# Nanobody swaps against a DUF1850 domain-containing protein

A tryptophan on one strand of the target lay against a tyrosine from the nanobody's CDR3, and the site spread from there over other strands and a glycine-rich loop. The target was a DUF1850 domain-containing protein from Pseudomonadota. Every structure and binding outcome here was computed, and none was measured.

Target sequence: MRIGKADRIRLLLVGSLWVGLLTGCAGSNQGPAAPSPWQLEIRRADQTLVAMVVLPPDGAWCMGWNHSVAGFPVRDCYGVADGVLRLESSHQPDFAAGLGHIEGRGRMESDGEGGYRILDINEPVPGNAYWLRVGASTVNHRILVETGDVSLSALAAGERVEVRLLGPLN

Starting nanobody: QVQLVESGGGLVQAGGSLRLSCAASGSTFGLELMGWYRQAPGKQRDFLAVITYGGGTNYADSVKGRFTISRDNAKNTAYLQMNSLKVEDTAVYYCAAIEMGSYDFDYWGQGTQVTVSS

This is the structural model for those sequences.
């Protein structure tokens, strides 16, 4: 299930690889876009592969899920800059227990419906990897990319997995 | 799994200071948030402070200005500097952590006692 695709429609146009002209001169040359060097590798603690997800050239993707308590469709969006995976934005409810407004973490704006968007977070993910406790089908952790969604809850519900960025590291 | 161990509690006179530490160990990649909570006898566990990996913070109104949370990402350790302590601050203090993709505290320390005497 996907939530709030408007932010990603621009990336669909960027990620199109079917447009191509093989000859090029005089400003009418259009070659196909190079494939992305970035992928997400998702493995269980025993190292079993759960999924490999190809990312667009800028490494953009989101993790979406229905928060287990709030029922809100949370969406955390990432990108890659200088070879580093970064959390760039979040769309979340007004969390209690100190998890709501956090000073110094991006720029917060209301979504007009009781939730908040936090923009320009730009926090690095240490080691370009993190552990995720994959929720049940009602939580439905899923990786959102322009080419489609990959449900981790369908593949590994209830398990702890490592989400790791792979790419042309040199 | 992630293990959290608090230290630095103890007995202190009112007006004094203490610094609590919470060391995280195990598979600690992606600890997005670390926080401090406390529970006084007969009361529910109260929120005190939280800090993001990037250093963003949030504080309960009751401790703002007196308590400061910080973290050392290289050591996977969070700190709570508590100044101007009051008898009302007497409680068991707990560290908690959130992995990315959750926004639920799934990891808690065993707690450390802080006792403020008048």
């Amino acid at each position: 299930m996907r939530i709030g695709k408007a932010d990603r429609i621009r990336l669909l146009l960027v990620g199109s690889l079917w447009v191509g002209l093989l000859t090029g001169c005089a400003g009418s040359n259009q070659g196909p876009a190079a494939p992305s060097p970035w992928q997400l590798e998702i493995r269980r603690a025993d190292q079993t592969l759960v999924a490999m997800v190809v990312l667009p050239p800028d490494g953009a993707w989101c993790m979406g899920w229905n928060h287990s308590v709030a029922g809100f469709p949370v969406r955390d969006c990432y990108g890659v800059a200088d070879g580093v995976l970064r959390l760039e934005s979040s769309h979340q409810p007004d969390f209690a227990a100190g998890l709501g407004h956090i000073e110094g973490r991006g720029r917060m704006e209301s979504d007009g419906e009781g939730g908040y968007r936090i923009l320009d977070i730009n926090e690095p993910v240490p080691g370009n990897a993190y552990w995720l406790r994959v929720g049940a089908s009602t939580v439905n952790h899923r990786i959102l990319v322009e080419t489609g969604d990959v449900s981790l809850s369908a593949l590994a519900a209830g398990e702890r997995v490592e989400v790791r960025l792979l790419g042309p590291l040199n | 799994q992630v293990q959290l161990v608090e230290s630095g509690g103890g007995l202190v006179q009112a007006g004094g200071s203490l610094r609590l530490s919470c060391a995280a160990s195990g598979s600690t990649f992606g600890l997005e948030l670390m926080g401090w909570y406390r529970q006084a006898p007969g009361k529910q566990r109260d929120f005190l402070a939280v800090i993001t990996y990037g250093g963003g913070t949030n504080y309960a109104d009751s401790v703002k200005g007196r308590f400061t949370i910080s973290r050392d990402n290289a050591k996977n350790t969070a700190y709570l500097q508590m100044n101007s302590l009051k008898v009302e601050d007497t409680a068991v203090y707990y560290c908690a952590a959130i992995e990315m993709g959750s926004y639920d505290f799934d990891y808690w320390g065993q707690g450390t006692q802080v006792t403020v005497s008048s």

Numbering ran sequentially along each chain, without an antibody scheme. Each mutant was made from the best design so far and compared with it. All swaps were in the nanobody.

## p.Asn58Ile and p.Tyr103Gln

Asn58 in CDR2 hydrogen-bonded to the target's backbone at Gly98 and His101. Tyr103 in CDR3 lay against the target's Trp65, Val74 and Phe95 and bonded to Asp76, Ser90 and His67. The mutant was predicted to bind far worse. It could not be placed reliably, perhaps because isoleucine lacks the amide and glutamine the ring.

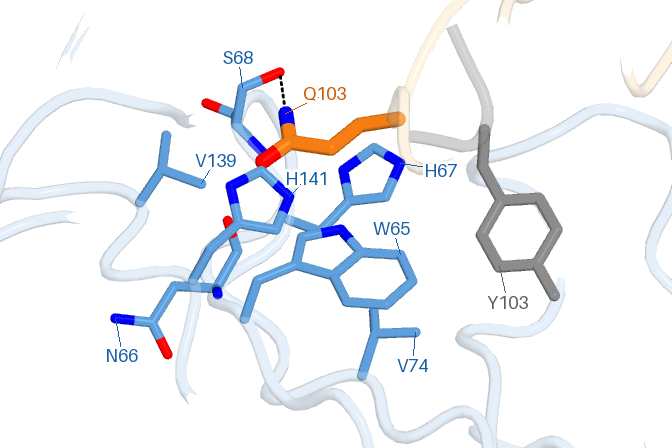
The p.Tyr103Gln swap near target Trp65, His67 and Val74, with the old side chain gray, the new one orange and target residues blue. Each close-up shows one of several predicted models, with close polar atoms joined by dashes; the text counts only contacts that most of the models share.

## p.Ser27Arg and p.Val50Leu

Ser27 in CDR1 bonded through its backbone to the target's Arg160, while Val50 in CDR2 grazed Gly98 and Leu99. Predicted binding was much worse, and the pose was uncertain. Arginine may have repelled Arg160, or leucine may have crowded the target's loop.

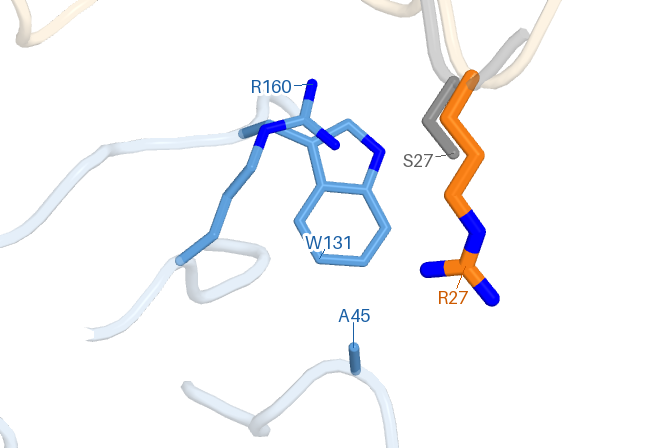
The p.Ser27Arg swap, laid onto the earlier pose, near target Trp131 and Arg160.

## p.Glu32Ile and p.Tyr103Glu

Glu32 in CDR1 formed a salt bridge with the target's Arg105 but sat near the like-charged Asp76, a partner of the nanobody's Tyr103. This pair was predicted to bind far worse. No dependable complex emerged, though trading the ring for an acid beside Asp76 was a plausible cause.

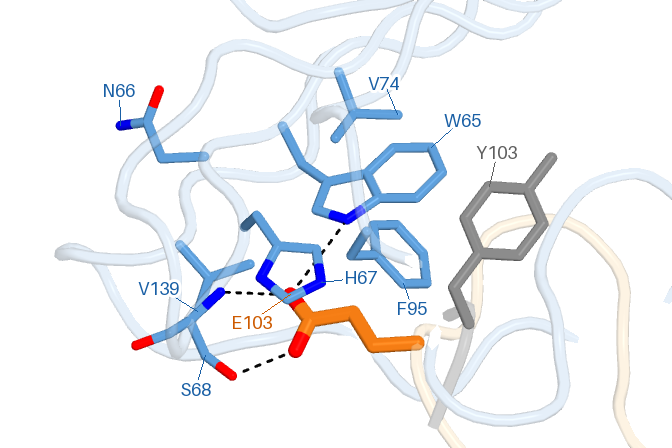
The p.Tyr103Glu swap near target Trp65, Val74 and Phe95.

## p.Thr57Pro and p.Ser102Arg

Thr57 in CDR2 and Ser102 in CDR3 made backbone hydrogen bonds to the target's Glu103 and His67, respectively. The prediction was for much worse binding, with no trustworthy placement. Proline cannot donate a backbone hydrogen bond, and arginine may have been too bulky at 102.

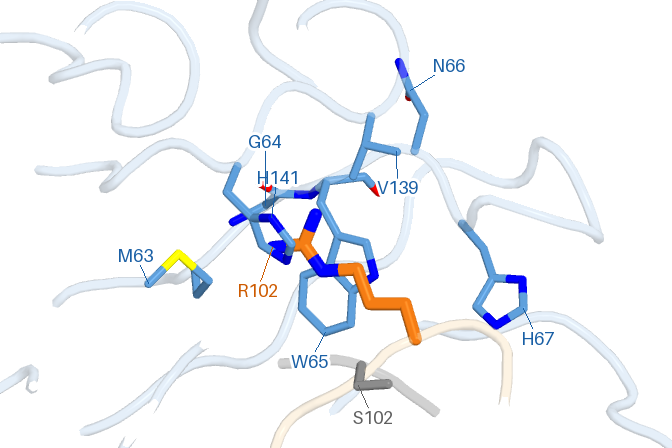
The p.Ser102Arg swap, laid onto the earlier pose, near target Trp65, His67 and His141.

## p.Gly54Val, p.Gly56Lys, p.Ile98Ser and p.Phe105Ala

In CDR2, Gly54 bonded to the target's Glu123 and Gly56 skimmed Ile102 through Gly104. In CDR3, Ile98 and Phe105 both rested on the target's Leu99. The mutant was predicted to bind far worse. Its position was unresolved, but uncovering Leu99 or stiffening the glycine-rich CDR2 turn could have been responsible.

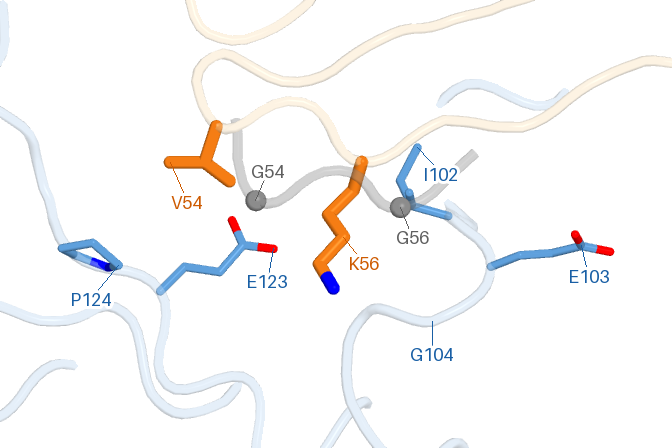
The p.Gly54Val and p.Gly56Lys swaps near target Ile102, Glu103 and Glu123.

## p.Ser27Thr, p.Glu32Tyr, p.Thr57Tyr and p.Ser102Thr

Ser27, Thr57 and Ser102 made backbone bonds to the target's Arg160, Glu103 and His67, respectively, and Glu32 paired with its Arg105. This combination was predicted to bind better and became the best design so far.

Those backbone bonds survived, although Gly54 lost its bond to the target's Glu123. Tyr32 packed against the target's Leu87 and hydrogen-bonded to Arg105 and Glu123. Thr27 reached Trp131 and bonded further to Arg160, while Tyr57 leaned on Glu103. Replacing the acid near Asp76 with a neutral, polar ring may have helped, but no swap was isolated.

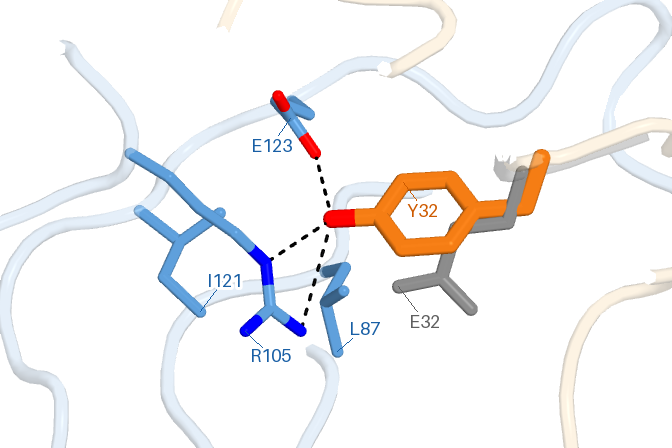
The p.Glu32Tyr swap near target Leu87, Arg105 and Glu123.

## p.Phe29Tyr and p.Tyr107Phe

Phe29 in CDR1 covered the target's Ala129, Tyr130, Trp131 and Glu162, and Tyr107 in CDR3 bonded to Arg160. Predicted binding was essentially unchanged, so neither swap was kept. Tyr29 added hydrogen bonds to Trp131 and Glu162, while Phe107 only brushed Arg160. The gain and loss may have cancelled, or neither hydroxyl mattered much.

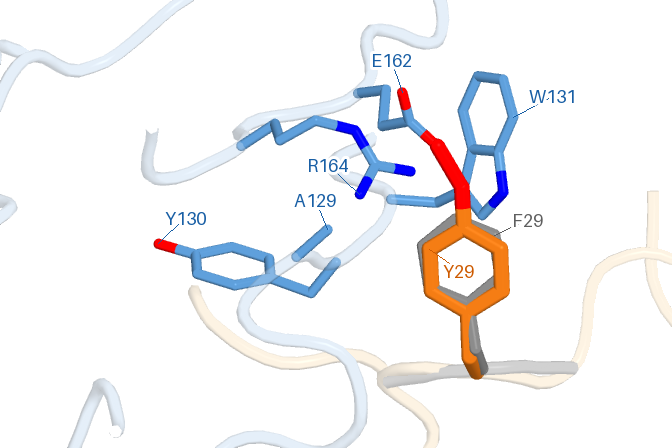
The p.Phe29Tyr swap near target Tyr130, Trp131 and Glu162.

## p.Tyr32Lys and p.Asp106Asn

Tyr32 touched the target's Leu87, Arg105 and Glu123, and Asp106 in CDR3 formed a salt bridge with Arg133. Together these swaps were predicted to bind much worse. Lys32 paired with the target's Asp76 but lost the ring's contacts, and Asn106 held no lasting contact. The new salt bridge apparently did not repay those losses.

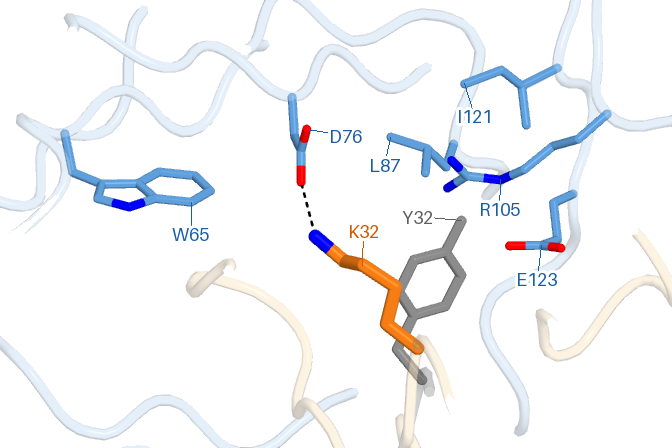
The p.Tyr32Lys swap near target Asp76, Leu87 and Arg105.

## p.Tyr53Met and p.Thr102Leu

Tyr53 in CDR2 rested on the target's Pro126, and the backbone of Thr102 bonded to His67. Far worse binding was predicted. Met53 still reached Pro126, but Leu102 lost its hold on the target, and Tyr103 lost a bond to Arg105. As with arginine earlier, a larger residue at 102 may have displaced CDR3.

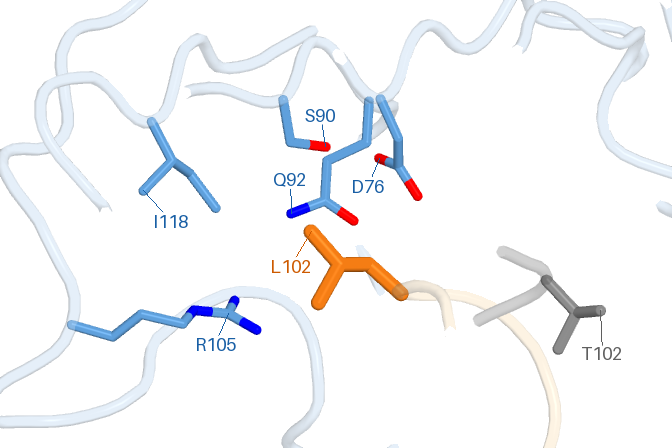
The p.Thr102Leu swap, with the old binder laid onto the new pose, and target Asp76, Ser90 and Arg105.

## p.Thr52Trp and p.Tyr53Leu

Thr52 in CDR2 touched the target's Ile102 and bonded to Glu123, while Tyr53 lay on Pro126. The mutant was predicted to bind far worse. Trp52 kept its partners and added Arg105, and Leu53 still met Pro126, so local contacts did not explain the drop. Losses elsewhere, including Met100's contact with target Leu87, suggested a shifted fit.

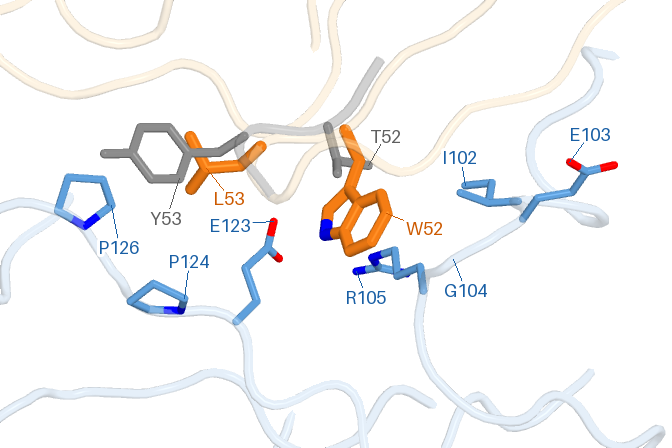
The p.Thr52Trp and p.Tyr53Leu swaps near target Ile102, Glu123 and Pro126.

## p.Phe29Thr and p.Met100His

Phe29 spanned the target's Ala129 through Trp131 and Glu162, and Met100 in CDR3 sat against Tyr78, Leu87 and Tyr130. Predicted binding was better, making this the best design so far.

His100 hydrogen-bonded to the target's Tyr78 and packed against Leu87, Val125 and Tyr130. Thr29 touched only Ala129, while the nanobody's Glu99 gained contact with Trp131. Tyr32 lost its bond to Glu123 as Gly54 regained one. Histidine plausibly suited a greasy patch bearing a hydroxyl, although the credit belonged to the pair.

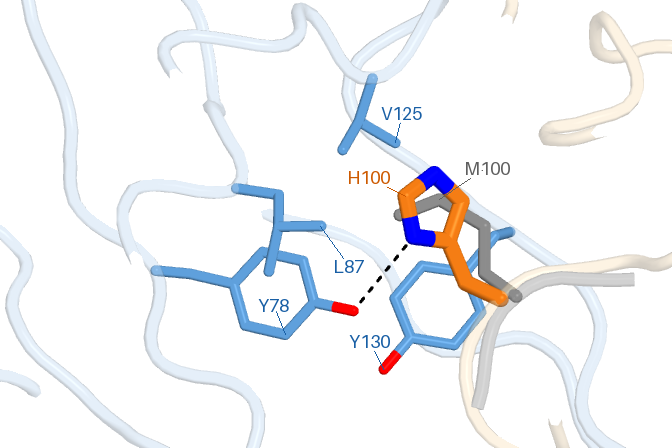
The p.Met100His swap near target Tyr78, Leu87, Val125 and Tyr130.

## p.Tyr103Ala and p.Tyr107Gly

Tyr103 lay against the target's Trp65, Val74 and Phe95 and bonded to His67 and Asp76, while Tyr107 bonded to Arg160. Binding was predicted to be much worse. Ala103 reached only Val74, Gly107 fell out of contact, and Gly101 and Thr102 lost their backbone bonds to the target's His141 and His67. The ring at 103 probably steadied this stretch of CDR3.

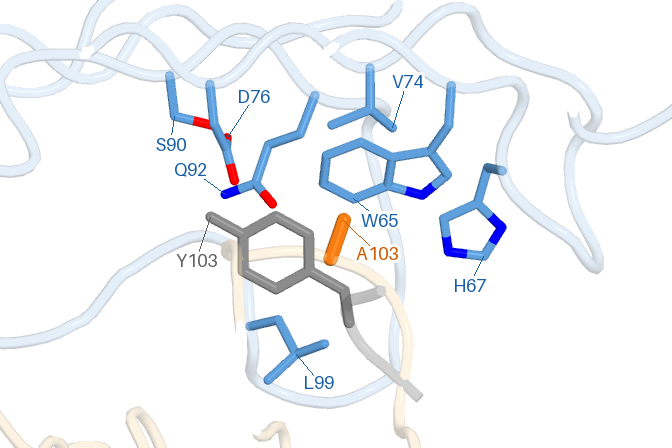
The p.Tyr103Ala swap near target Trp65, Val74 and Asp76.

## p.Tyr32Asn and p.Tyr103Gly

Tyr32 packed against the target's Leu87 and Glu123 and bonded to Arg105, and Tyr103 occupied the patch around Trp65. This mutant was predicted to bind far worse. Asn32 bonded to Arg105 and Glu123 without the packing, and Gly103 kept only its backbone bond to His67. Hydrogen bonds seemingly could not replace the two rings.

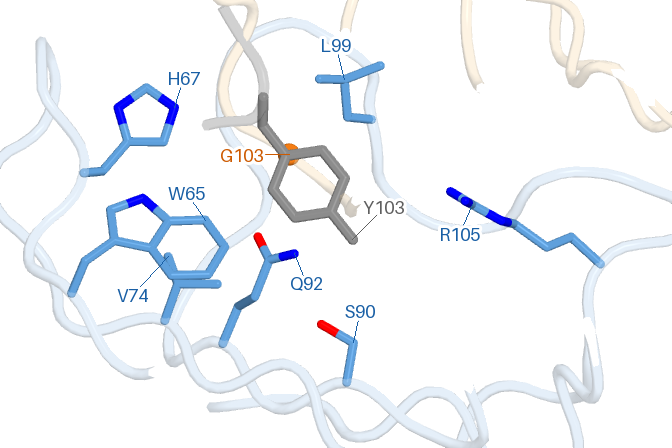
The p.Tyr103Gly swap near target Trp65, His67 and Val74.

## p.Leu33Ile, p.Thr52Pro, p.Gly56Arg and p.Phe105Val

Leu33 in CDR1 and Phe105 rested on the target's Leu99, Thr52 met Ile102 and Glu123, and Gly56 skimmed the loop at Gly104. The mutant was predicted to bind worse. Ile33 left Leu99 and Val105 scarcely reached it. Arg56 bonded to Gly104's backbone, but Pro52 lost the Glu123 bond and Tyr57 let go of Glu103. A reshaped CDR2 and poorer cover for Leu99 were both possible causes.

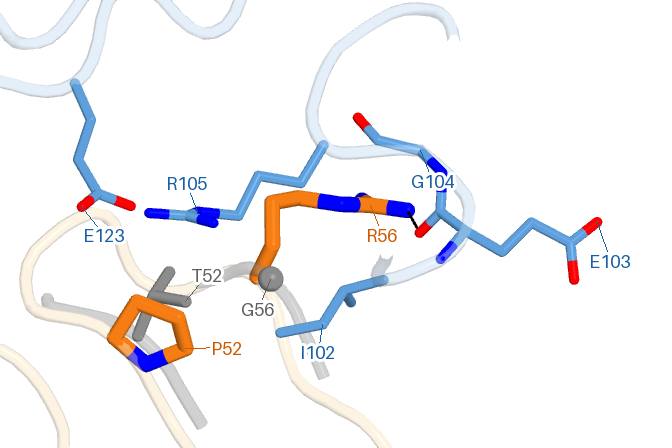
The p.Thr52Pro and p.Gly56Arg swaps near target Gly104, Arg105 and Glu123.

## p.Tyr32Arg and p.Gly56Leu

Tyr32 met the target's Leu87, Arg105 and Glu123, and Gly56 lay lightly against the loop at Gly104. Much worse binding was predicted. Arg32 paired with the target's Asp76 but brought positive charge close to Arg105. Leu56 pressed on Gly104 and Arg105, and Thr52 lost its bond to Glu123. With both an acid and a base nearby, position 32 probably suited a neutral ring better than either charge.

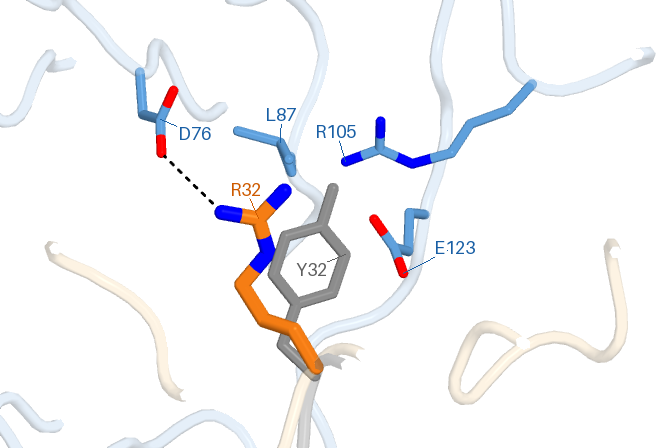
The p.Tyr32Arg swap near target Asp76, Arg105 and Glu123.

## p.Leu33Ile and p.Tyr107Phe

Leu33 touched the target's Leu99, and Tyr107 bonded to Arg160. The pair was predicted to bind better and became the best design so far. Ile33 stayed on Leu99, Phe107 grazed Arg160, and Thr29 gained contact with Trp131. These small shifts did not clearly explain the gain. Both swaps had appeared in mutants that did not improve, so their surroundings probably mattered.

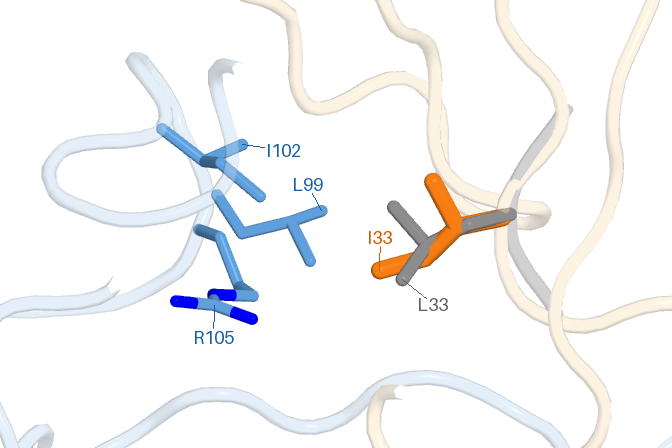
The p.Leu33Ile swap near target Leu99, Ile102 and Arg105.

## What the target wanted

That last mutant was the overall best, with a confidently modelled interface, and was predicted to bind far better than the start. It carried p.Ser27Thr, p.Phe29Thr, p.Glu32Tyr, p.Leu33Ile, p.Thr57Tyr, p.Met100His, p.Ser102Thr and p.Tyr107Phe.

Final nanobody: QVQLVESGGGLVQAGGSLRLSCAASGTTTGLYIMGWYRQAPGKQRDFLAVITYGGGYNYADSVKGRFTISRDNAKNTAYLQMNSLKVEDTAVYYCAAIEHGTYDFDFWGQGTQVTVSS

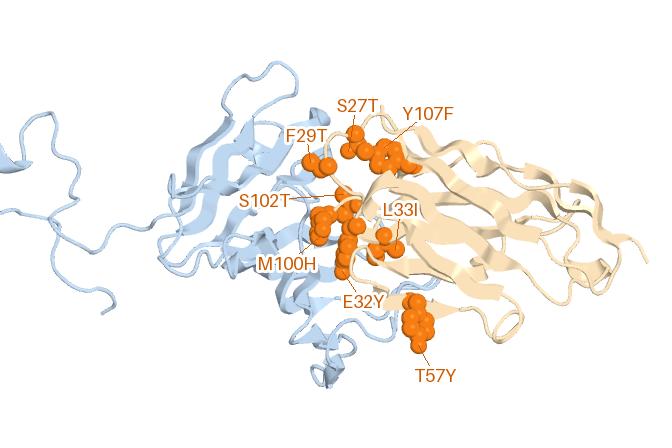
The final complex, with the target pale blue, the nanobody pale orange and side chains that differ from the start as orange spheres.

The predictions favored tyrosine at nanobody position 103, with its ring against the target's Trp65, Val74 and Phe95 and its hydroxyl toward Asp76 and Ser90. They also favored tyrosine at 32, among the target's Leu87, Arg105 and Glu123, and histidine at 100, beside Tyr78. A small serine or threonine at 102 kept the backbone bonded to the target's His67.

Around this core, hydrophobic Ile33, Ile98 and Phe105 covered the target's Leu99. The nanobody's polar Thr52 and Asn58 and the backbone of Tyr57 held Glu123 and the glycine-rich loop, while Tyr53 rested on Pro126. Acidic Glu99 paired with the target's Arg160. Position 29 did not need a ring, nor 107 a hydroxyl.

The predictions disfavored mutants that replaced Tyr103, put a positive charge at 32, enlarged 102 beyond threonine, or placed bulk or proline at 52, a side chain at 56 or proline at 57. Because every mutant combined swaps, these preferences remained inferences.